# Changing a minibinder against an archaeal ACT domain protein

The target is an ACT domain-containing protein from Archaea. Its site combines an exposed strand, nonpolar helix surfaces and scattered charges.

Target sequence: MWPSVRKQFSRQIVRADIVKKMIECGIRVADDLRLYVGDVEVDYSAVARAVNVDRRVVKQTVKQIKGNRFLNGLFSNLAPIGSSLVPVASKLGYSAIVIEADPRKSGVIAAVAGVLAKHDLVIRQALADDPDMVPEAKMTLVVEGSLSGKAMEELNDLKLVKSIKILK

Starting 70-residue minibinder: SDDDDTVKLRFAYEDPDGNERWFTVPVDEDDTFYDAALKILAEALATPGAESYYSIDANGSITVASEPPQ

Here is the predicted structure of the unmutated complex.
Amino acid sequence: MWPSVRKQFSRQIVRADIVKKMIECGIRVADDLRLYVGDVEVDYSAVARAVNVDRRVVKQTVKQIKGNRFLNGLFSNLAPIGSSLVPVASKLGYSAIVIEADPRKSGVIAAVAGVLAKHDLVIRQALADDPDMVPEAKMTLVVEGSLSGKAMEELNDLKLVKSIKILK
Amino acid sequence: SDDDDTVKLRFAYEDPDGNERWFTVPVDEDDTFYDAALKILAEALATPGAESYYSIDANGSITVASEPPQ
């Protein structure tokens, strides 16, 4: 969705840089215009230093976000990237699957979904790269339980997939 | 999304009473990974009692989870 967000800051290069940093860090904007990473308040000055800009531009950017229905919806609910279940999947009794494929090739997610459905695998978390922004787009799925050897073999046999990696 | 032959993803969530539940998301042949993630997010937001979290990184990568981050 970066192109849709970037479009809202057309010709405002500094504000676009600020917004990019906020997305990278998972900085949400509360209704009172305070900034948070999870429950930890972040000062406007901290954001300004990270981007090397004047804090007044950060304040103006935050107001622009809250004044736009699309941006407000997104930034009110941002969470830190570190909230991924992948690092703790095995301790929770889950499996993490990283799937790399040509982002322009049709049928990839349908083939993956077919294997998941056949083995009654249920998703707890999905991460998908934007194929317009990342040269090697991938999808990461956190599923309940352990992948059987048969399920792993079927995923690896999918001809549309560049690689499958099971993360522990 | 209502055809028995449609390939579907199953996504788990916890309802407000603490019970484990799930919803399904139909997958079309021309869906990308990103399309599927957006469909999961849309269904979670439309499902009464489902809780979900999402984040978008600077490259536009989207994460959808049924549990709050720890």
């Amino acid at each position: 969705m970066w192109p849709s967000v970037r479009k809202q800051f057309s010709r405002q290069i500094v504000r676009a840089d600020i917004v990019k940093k906020m997305i990278e860090c998972g900085i949400r904007v509360a209704d009172d215009l305070r900034l948070y990473v999870g429950d930890v308040e972040v000062d406007y000055s901290a954001v300004a230093r990270a981007v090397n800009v004047d804090r007044r531009v950060v304040k103006q950017t935050v107001k622009q976000i809250k004044g736009n229905r699309f941006l407000n919806g997104l930034f009110s609910n941002l969470a830190p990237i570190g909230s991924s279940l992948v690092p703790v999947a095995s301790k929770l009794g889950y499996s993490a699957i990283v799937i790399e494929a040509d982002p322009r090739k049709s049928g990839v997610i349908a083939a993956v979904a077919g294997v998941l459905a056949k083995h009654d695998l249920v998703i707890r978390q999905a991460l998908a790269d934007d194929p317009d922004m990342v040269p090697e787009a991938k999808m990461t799925l956190v599923v309940e339980g352990s992948l059987s050897g048969k399920a792993m073999e079927e995923l690896n046999d999918l001809k549309l997939v560049k690689s499958i990696k099971i993360l522990k | 999304s209502d055809d028995d032959d449609t390939v579907k993803l199953r996504f788990a969530y916890e309802d407000p009473d603490g019970n484990e539940r799930w919803f399904t998301v139909p997958v079309d042949e021309d869906d990308t990974f990103y399309d599927a993630a957006l469909k999961i997010l849309a269904e979670a937001l439309a499902t009464p009692g489902a809780e979900s979290y999402y984040s978008i990184d600077a490259n536009g990568s989207i994460t959808v989870a049924s549990e709050p981050p720890q």

Binder strands 1 and 4 pair with the target's backbone from Ile123 to Ala128, while binder helix 1 meets a hydrophobic patch around the target's Ile109 and Met139.

Every structure and binding effect here is computed, not measured. Each design modifies the best one so far, the incumbent, and is compared with it.

## Design 1: lysine 8 to arginine, arginine 10 to valine, phenylalanine 11 to tyrosine, glutamate 20 to leucine

The prediction is that these changes greatly weaken binding. In the incumbent, Arg10 and Glu20 form salt bridges with the target's Asp120 and Arg124, respectively. Nonpolar replacements cannot do this, but with no reliable pose the cause stays uncertain.

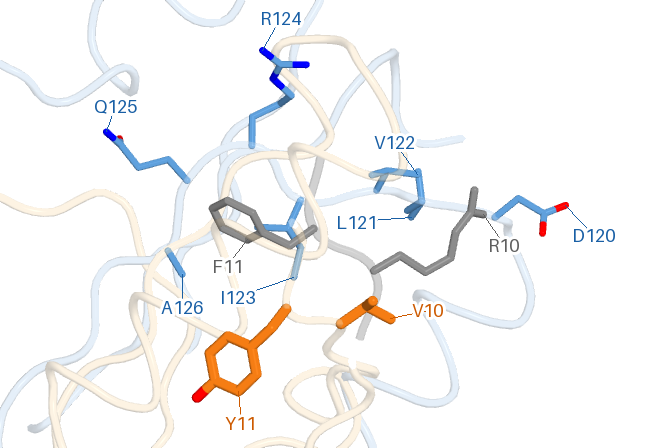
Arginine 10 to valine and phenylalanine 11 to tyrosine on the earlier pose, old side chains gray and new orange, with target Asp120 to Ala126 blue. Dashes in these pictures mark polar contacts in a single prediction; the discussion ignores those that don't recur across predictions.

## Design 2: phenylalanine 33 to alanine, isoleucine 62 to threonine, alanine 65 to aspartate

This binder is expected to bind far worse. The incumbent's Phe33 rests against the target's Ile99, Val108, Ile109 and Met139. Alanine probably leaves that patch underfilled, although the variant cannot be placed confidently and the strand 4 changes may also contribute.

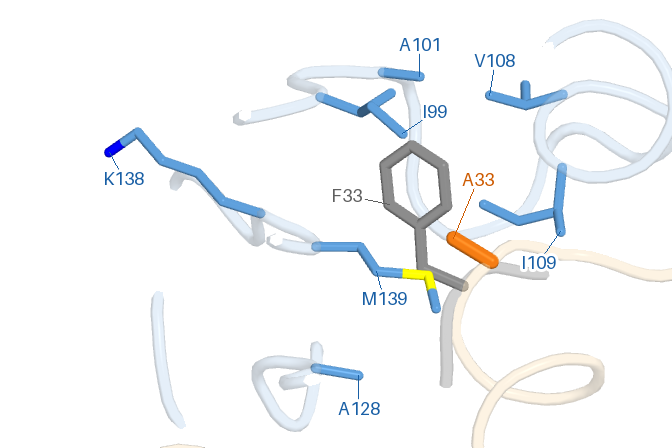
Phenylalanine 33 to alanine, with target Ile99, Val108, Ile109 and Met139.

## Design 3: glutamate 20 to arginine, alanine 65 to serine

Against the incumbent, predicted binding is far stronger. Binder residue 20 trades a salt bridge with the target's Arg124 for one with its Glu144, lying near a like charge either way. Binder Ser65 keeps alanine's packing against target Gln125 and adds a hydrogen bond. Either change could account for the gain, and both carry forward.

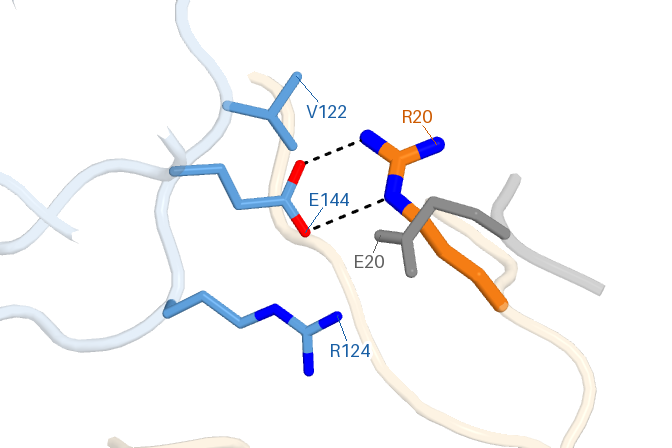
Glutamate 20 to arginine, with target Val122, Arg124 and Glu144.

## Design 4: leucine 9 to isoleucine, leucine 38 to lysine

The modelling suggests that this pair weakens binding. Binder Ile9 touches the target's Ala113 and Ile123 as leucine does, and binder residue 38 has no lasting target contact in either form. The contacts do not explain the loss.

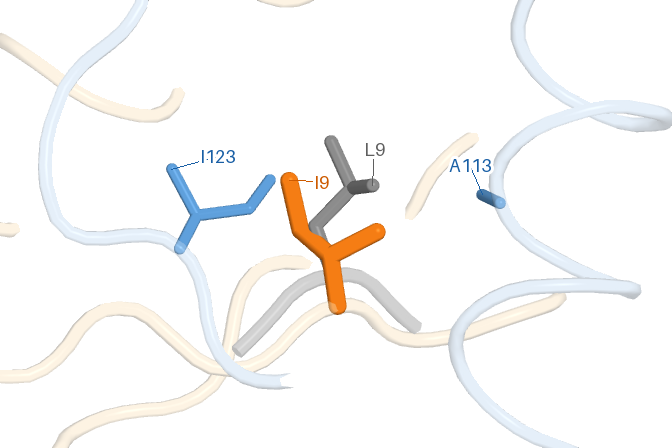
Leucine 9 to isoleucine, the old binder overlaid on the new pose, with target Ala113 and Ile123.

## Design 5: aspartate 30 to histidine, phenylalanine 33 to methionine, leucine 41 to isoleucine

These changes are predicted to make the binder bind better. Its Met33 covers less of the hydrophobic patch but retains target Ile99, Val108 and Met139, while its residues 30 and 41 remain peripheral. Binder Asp31 gains a backbone hydrogen bond with target Gly107. Flexible methionine may let that loop settle, though no change is isolated. This becomes the incumbent.

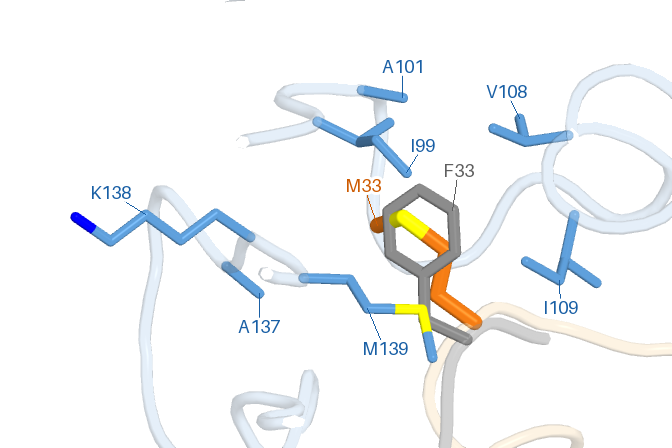
Phenylalanine 33 to methionine, with target Ile99, Val108 and Met139.

## Design 6: phenylalanine 11 to tyrosine, arginine 20 to methionine, valine 64 to tyrosine

Relative to the incumbent, computed binding is far weaker, and no dependable pose emerges. Methionine cannot keep the salt bridge to target Glu144. Binder Val64 packs and pairs backbones with target Ala126, so a bulky tyrosine might crowd the strands.

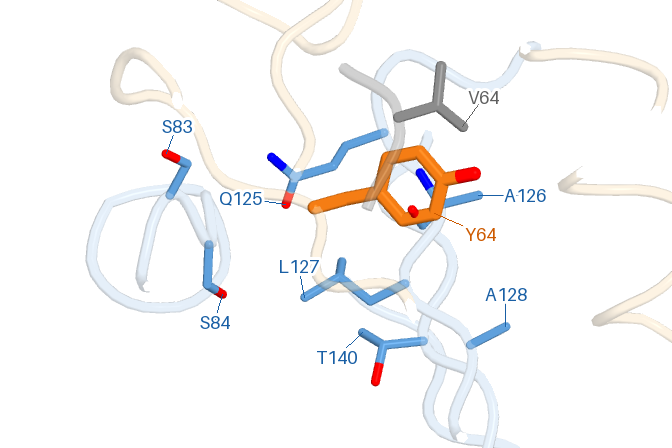
Valine 64 to tyrosine on the earlier pose, with target Gln125, Ala126 and Leu127.

## Design 7: leucine 9 to methionine, histidine 30 to aspartate

The prediction is that binding stays about the same. Binder Met9 preserves leucine's nonpolar contacts with target Ala113 and Ile123, and binder residue 30 still only grazes target Ser106. Backbone hydrogen bonds to the target's Ser106 and Gly107 drop out, while packing on its Ile81 appears. The incumbent stays.

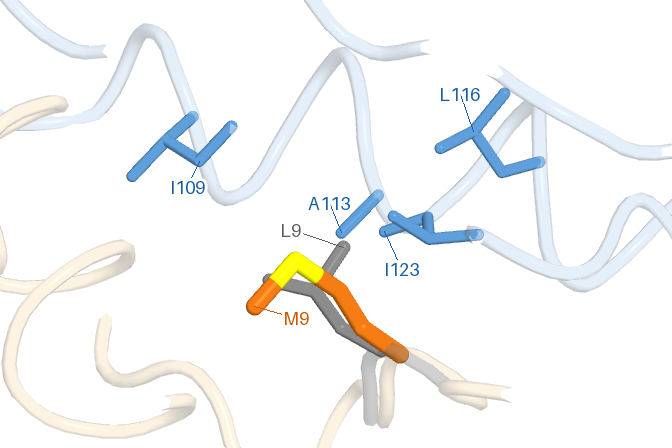
Leucine 9 to methionine, with target Ile109, Ala113, Leu116 and Ile123.

## Design 8: leucine 9 to methionine, leucine 45 to glutamate

This binder is expected to bind worse. The incumbent's Leu45 lies against the target's Phe70, Gly73 and Leu74, and glutamate abandons that nonpolar surface. Since Met9 is tolerated in design 7, the charge at binder position 45 is the likelier cause.

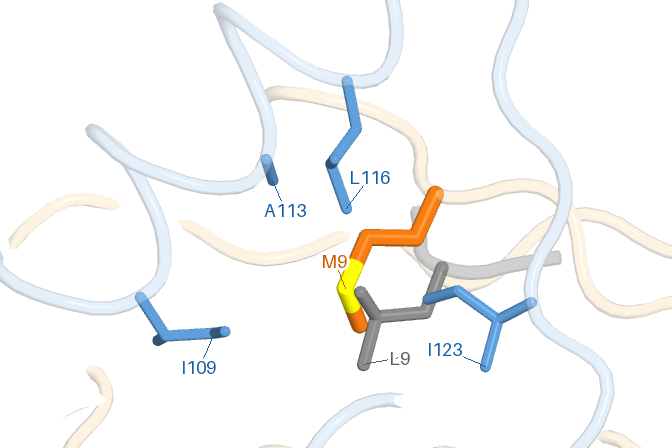
Leucine 9 to methionine, with target Ile109, Ala113 and Ile123.

## Design 9: aspartate 5 to arginine, threonine 32 to tyrosine, threonine 63 to lysine

Against the incumbent, predicted binding is far weaker. Binder Asp5 has no stable target contact and Thr32 only marginal ones, but Thr63 packs against target Gln125 and Leu127. A long, charged lysine may fit poorly there, though no trustworthy pose confirms it.

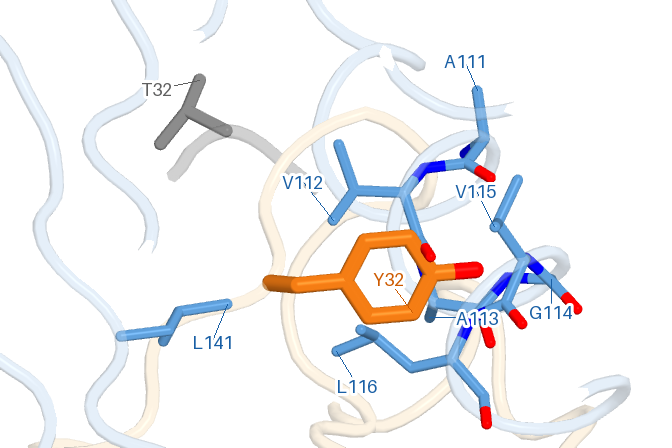
Threonine 32 to tyrosine on the earlier pose, with target Ala111 to Leu116 and Leu141.

## Design 10: glutamate 14 to aspartate, threonine 32 to tyrosine, leucine 45 to tryptophan

The modelling suggests that these changes sharply weaken binding, leaving the pose unresolved. Binder Glu14 only brushes target Arg124, as binder Thr32 does the target's Pro103 loop. Tyrosine could crowd that loop, or tryptophan could be too large for leucine's place beside target Phe70.

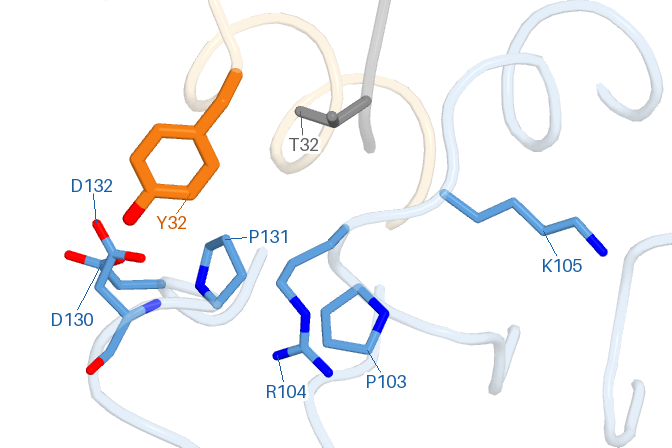
Threonine 32 to tyrosine on the earlier pose, with target Pro103, Arg104, Lys105 and Pro131.

## Design 11: phenylalanine 11 to tyrosine, arginine 20 to glutamate, leucine 45 to glutamine, asparagine 59 to tyrosine

These changes are predicted to make the binder bind far worse. Its Tyr11 adds a hydrogen bond to the backbone of target Arg124, and its Tyr59 reaches target Met133. However, binder Glu20 switches from target Glu144 back to Arg124, and polar Gln45 leaves the target's Phe70 surface. Those shifts plausibly outweigh the additions, consistent with designs 3 and 8.

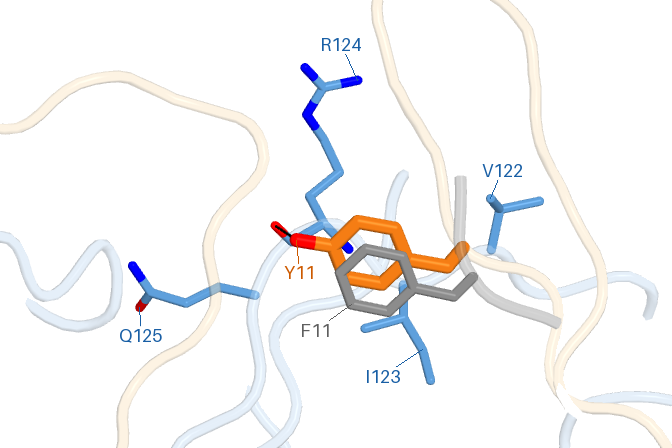
Phenylalanine 11 to tyrosine, with target Val122 to Gln125.

## Design 12: leucine 9 to methionine, histidine 30 to aspartate, serine 52 to threonine, serine 61 to alanine

Relative to the incumbent, computed binding is stronger, and all four changes carry forward. The first two are neutral together in design 7, which points to the other pair. Binder Thr52, like serine, only skims target Asn77, while binder Ala61 gives up a hydrogen bond to target Asp129. These contacts leave the gain unexplained.

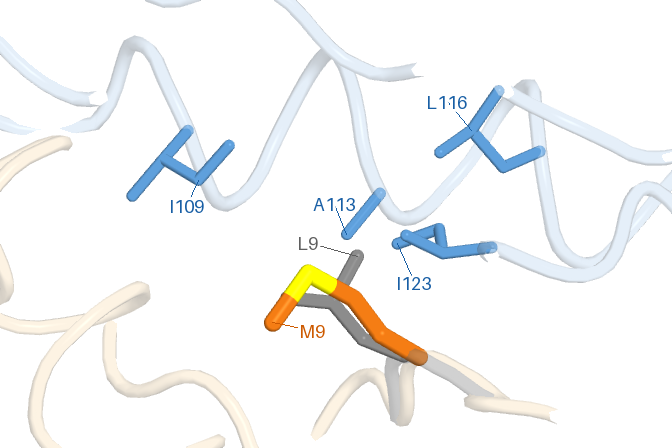
Leucine 9 to methionine, with target Ala113, Leu116 and Ile123.

## Design 13: alanine 36 to phenylalanine, serine 65 to tyrosine

The prediction is that this pair weakens binding. Binder Phe36 extends its packing from target Ile109 to Ile123 and Met139, but binder Tyr65 leaves target Gln125 for Gly82. The salt bridge from binder Arg10 to target Asp120 also disappears. The added bulk may displace useful polar contacts.

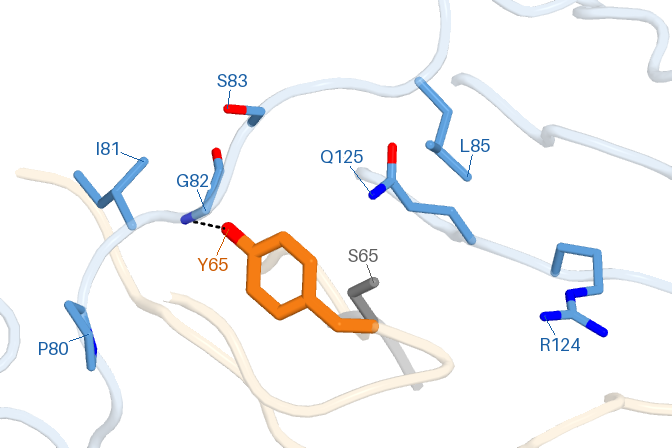
Serine 65 to tyrosine, with target Gly82, Leu85 and Gln125.

## Design 14: arginine 20 to leucine, alanine 61 to arginine, valine 64 to phenylalanine

This binder is expected to bind worse. Its Arg61 gains a salt bridge with target Asp129, and its Phe64 keeps the backbone bond to target Ala126. Yet the salt bridges to the target's Glu144 and Asp120 vanish, along with the hydrogen bond to its Gln125. The new charge pair apparently cannot compensate.

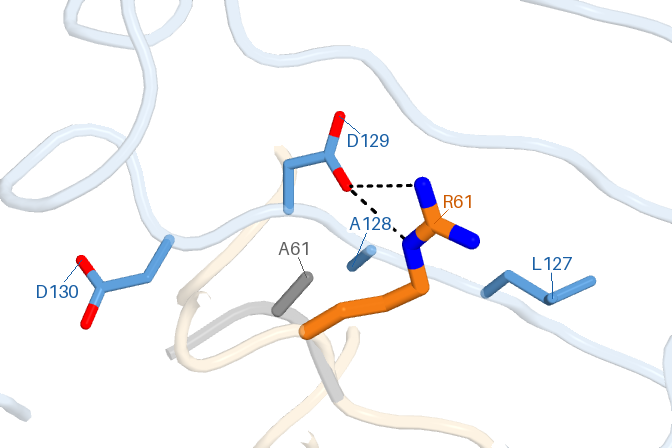
Alanine 61 to arginine, the old binder overlaid on the new pose, with target Leu127 to Asp130.

## Design 15: tyrosine 13 to aspartate, tyrosine 34 to arginine, alanine 37 to tyrosine, glycine 60 to tyrosine

Against the incumbent, predicted binding is far weaker, with no reliable placement. Binder Tyr34 lies along target Ala128 to Pro131, and the binder's small Ala37 and Gly60 border that stretch. Removing one ring and adding others nearby may spoil the fit. Binder Tyr13 has no consistent target contact but could support the fold.

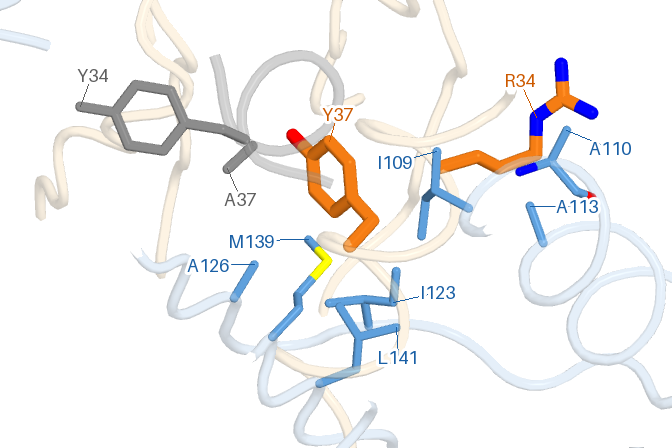
Tyrosine 34 to arginine and alanine 37 to tyrosine on the earlier pose, with target Ile109, Ile123 and Met139.

## Design 16: isoleucine 56 to arginine, alanine 61 to lysine

The modelling suggests that this pair greatly weakens binding. Binder Ile56 nestles against the target's Trp2 and Ile23, where a charge is probably costly. Binder Ala61 sits near target Asp129 and Asp130, seemingly better company for lysine. Without a credible pose, this remains an inference.

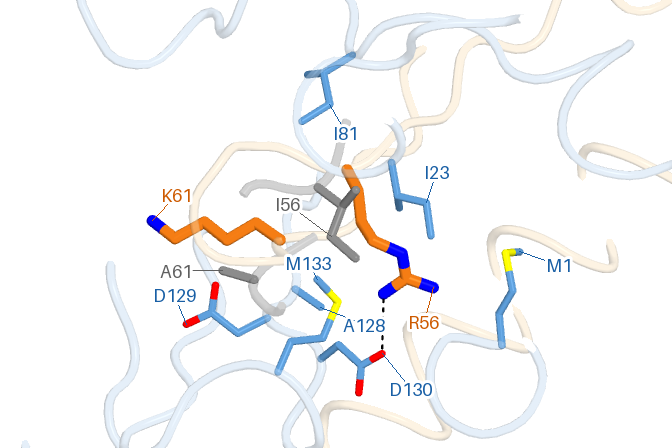
Isoleucine 56 to arginine and alanine 61 to lysine, with target Ile23, Ile81, Asp129 and Asp130.

## What this target wants

Design 12 is the best overall, with a confidently modelled interface and far stronger predicted binding than the start. Its retained changes are Met9, Arg20, Met33, Ile41, Thr52, Ala61 and Ser65.

Final sequence: SDDDDTVKMRFAYEDPDGNRRWFTVPVDEDDTMYDAALKIIAEALATPGAETYYSIDANGAITVSSEPPQ

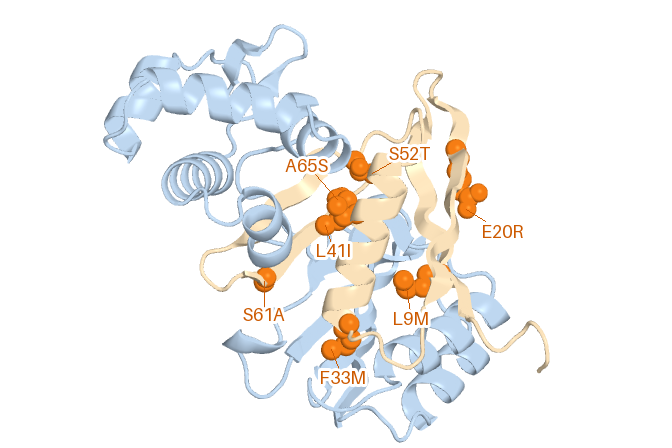
The final complex, target pale blue and binder pale orange, with side chains that differ from the start as orange spheres.

The predictions favor keeping the backbone pairing of binder residues 10, 12, 62, 64 and 66 with the target's Ile123 to Ala128 strand. Around it, they favor medium-sized nonpolar side chains on the binder: leucine or methionine at 9 against target Ala113, Met33 against target Ile99 and Met139, Leu45 against target Phe70, and Ile56 against target Trp2 and Ile23. Binder Tyr34 supplies a ring along the target's Pro131 loop.

Among polar contacts, they favor binder Arg10 and Arg20 facing target Asp120 and Glu144, a small hydroxyl at binder position 65 facing target Gln125, and binder Glu14 and Glu67 beside target Arg124.

They disfavor designs with alanine at binder position 33, polar or charged residues at 45 or 56, loss of Arg20, or added bulk at 32, 36, 37, 45 and 63 to 65. These changes all come in combinations, so each warning is provisional, and any new contact must be weighed against those it displaces.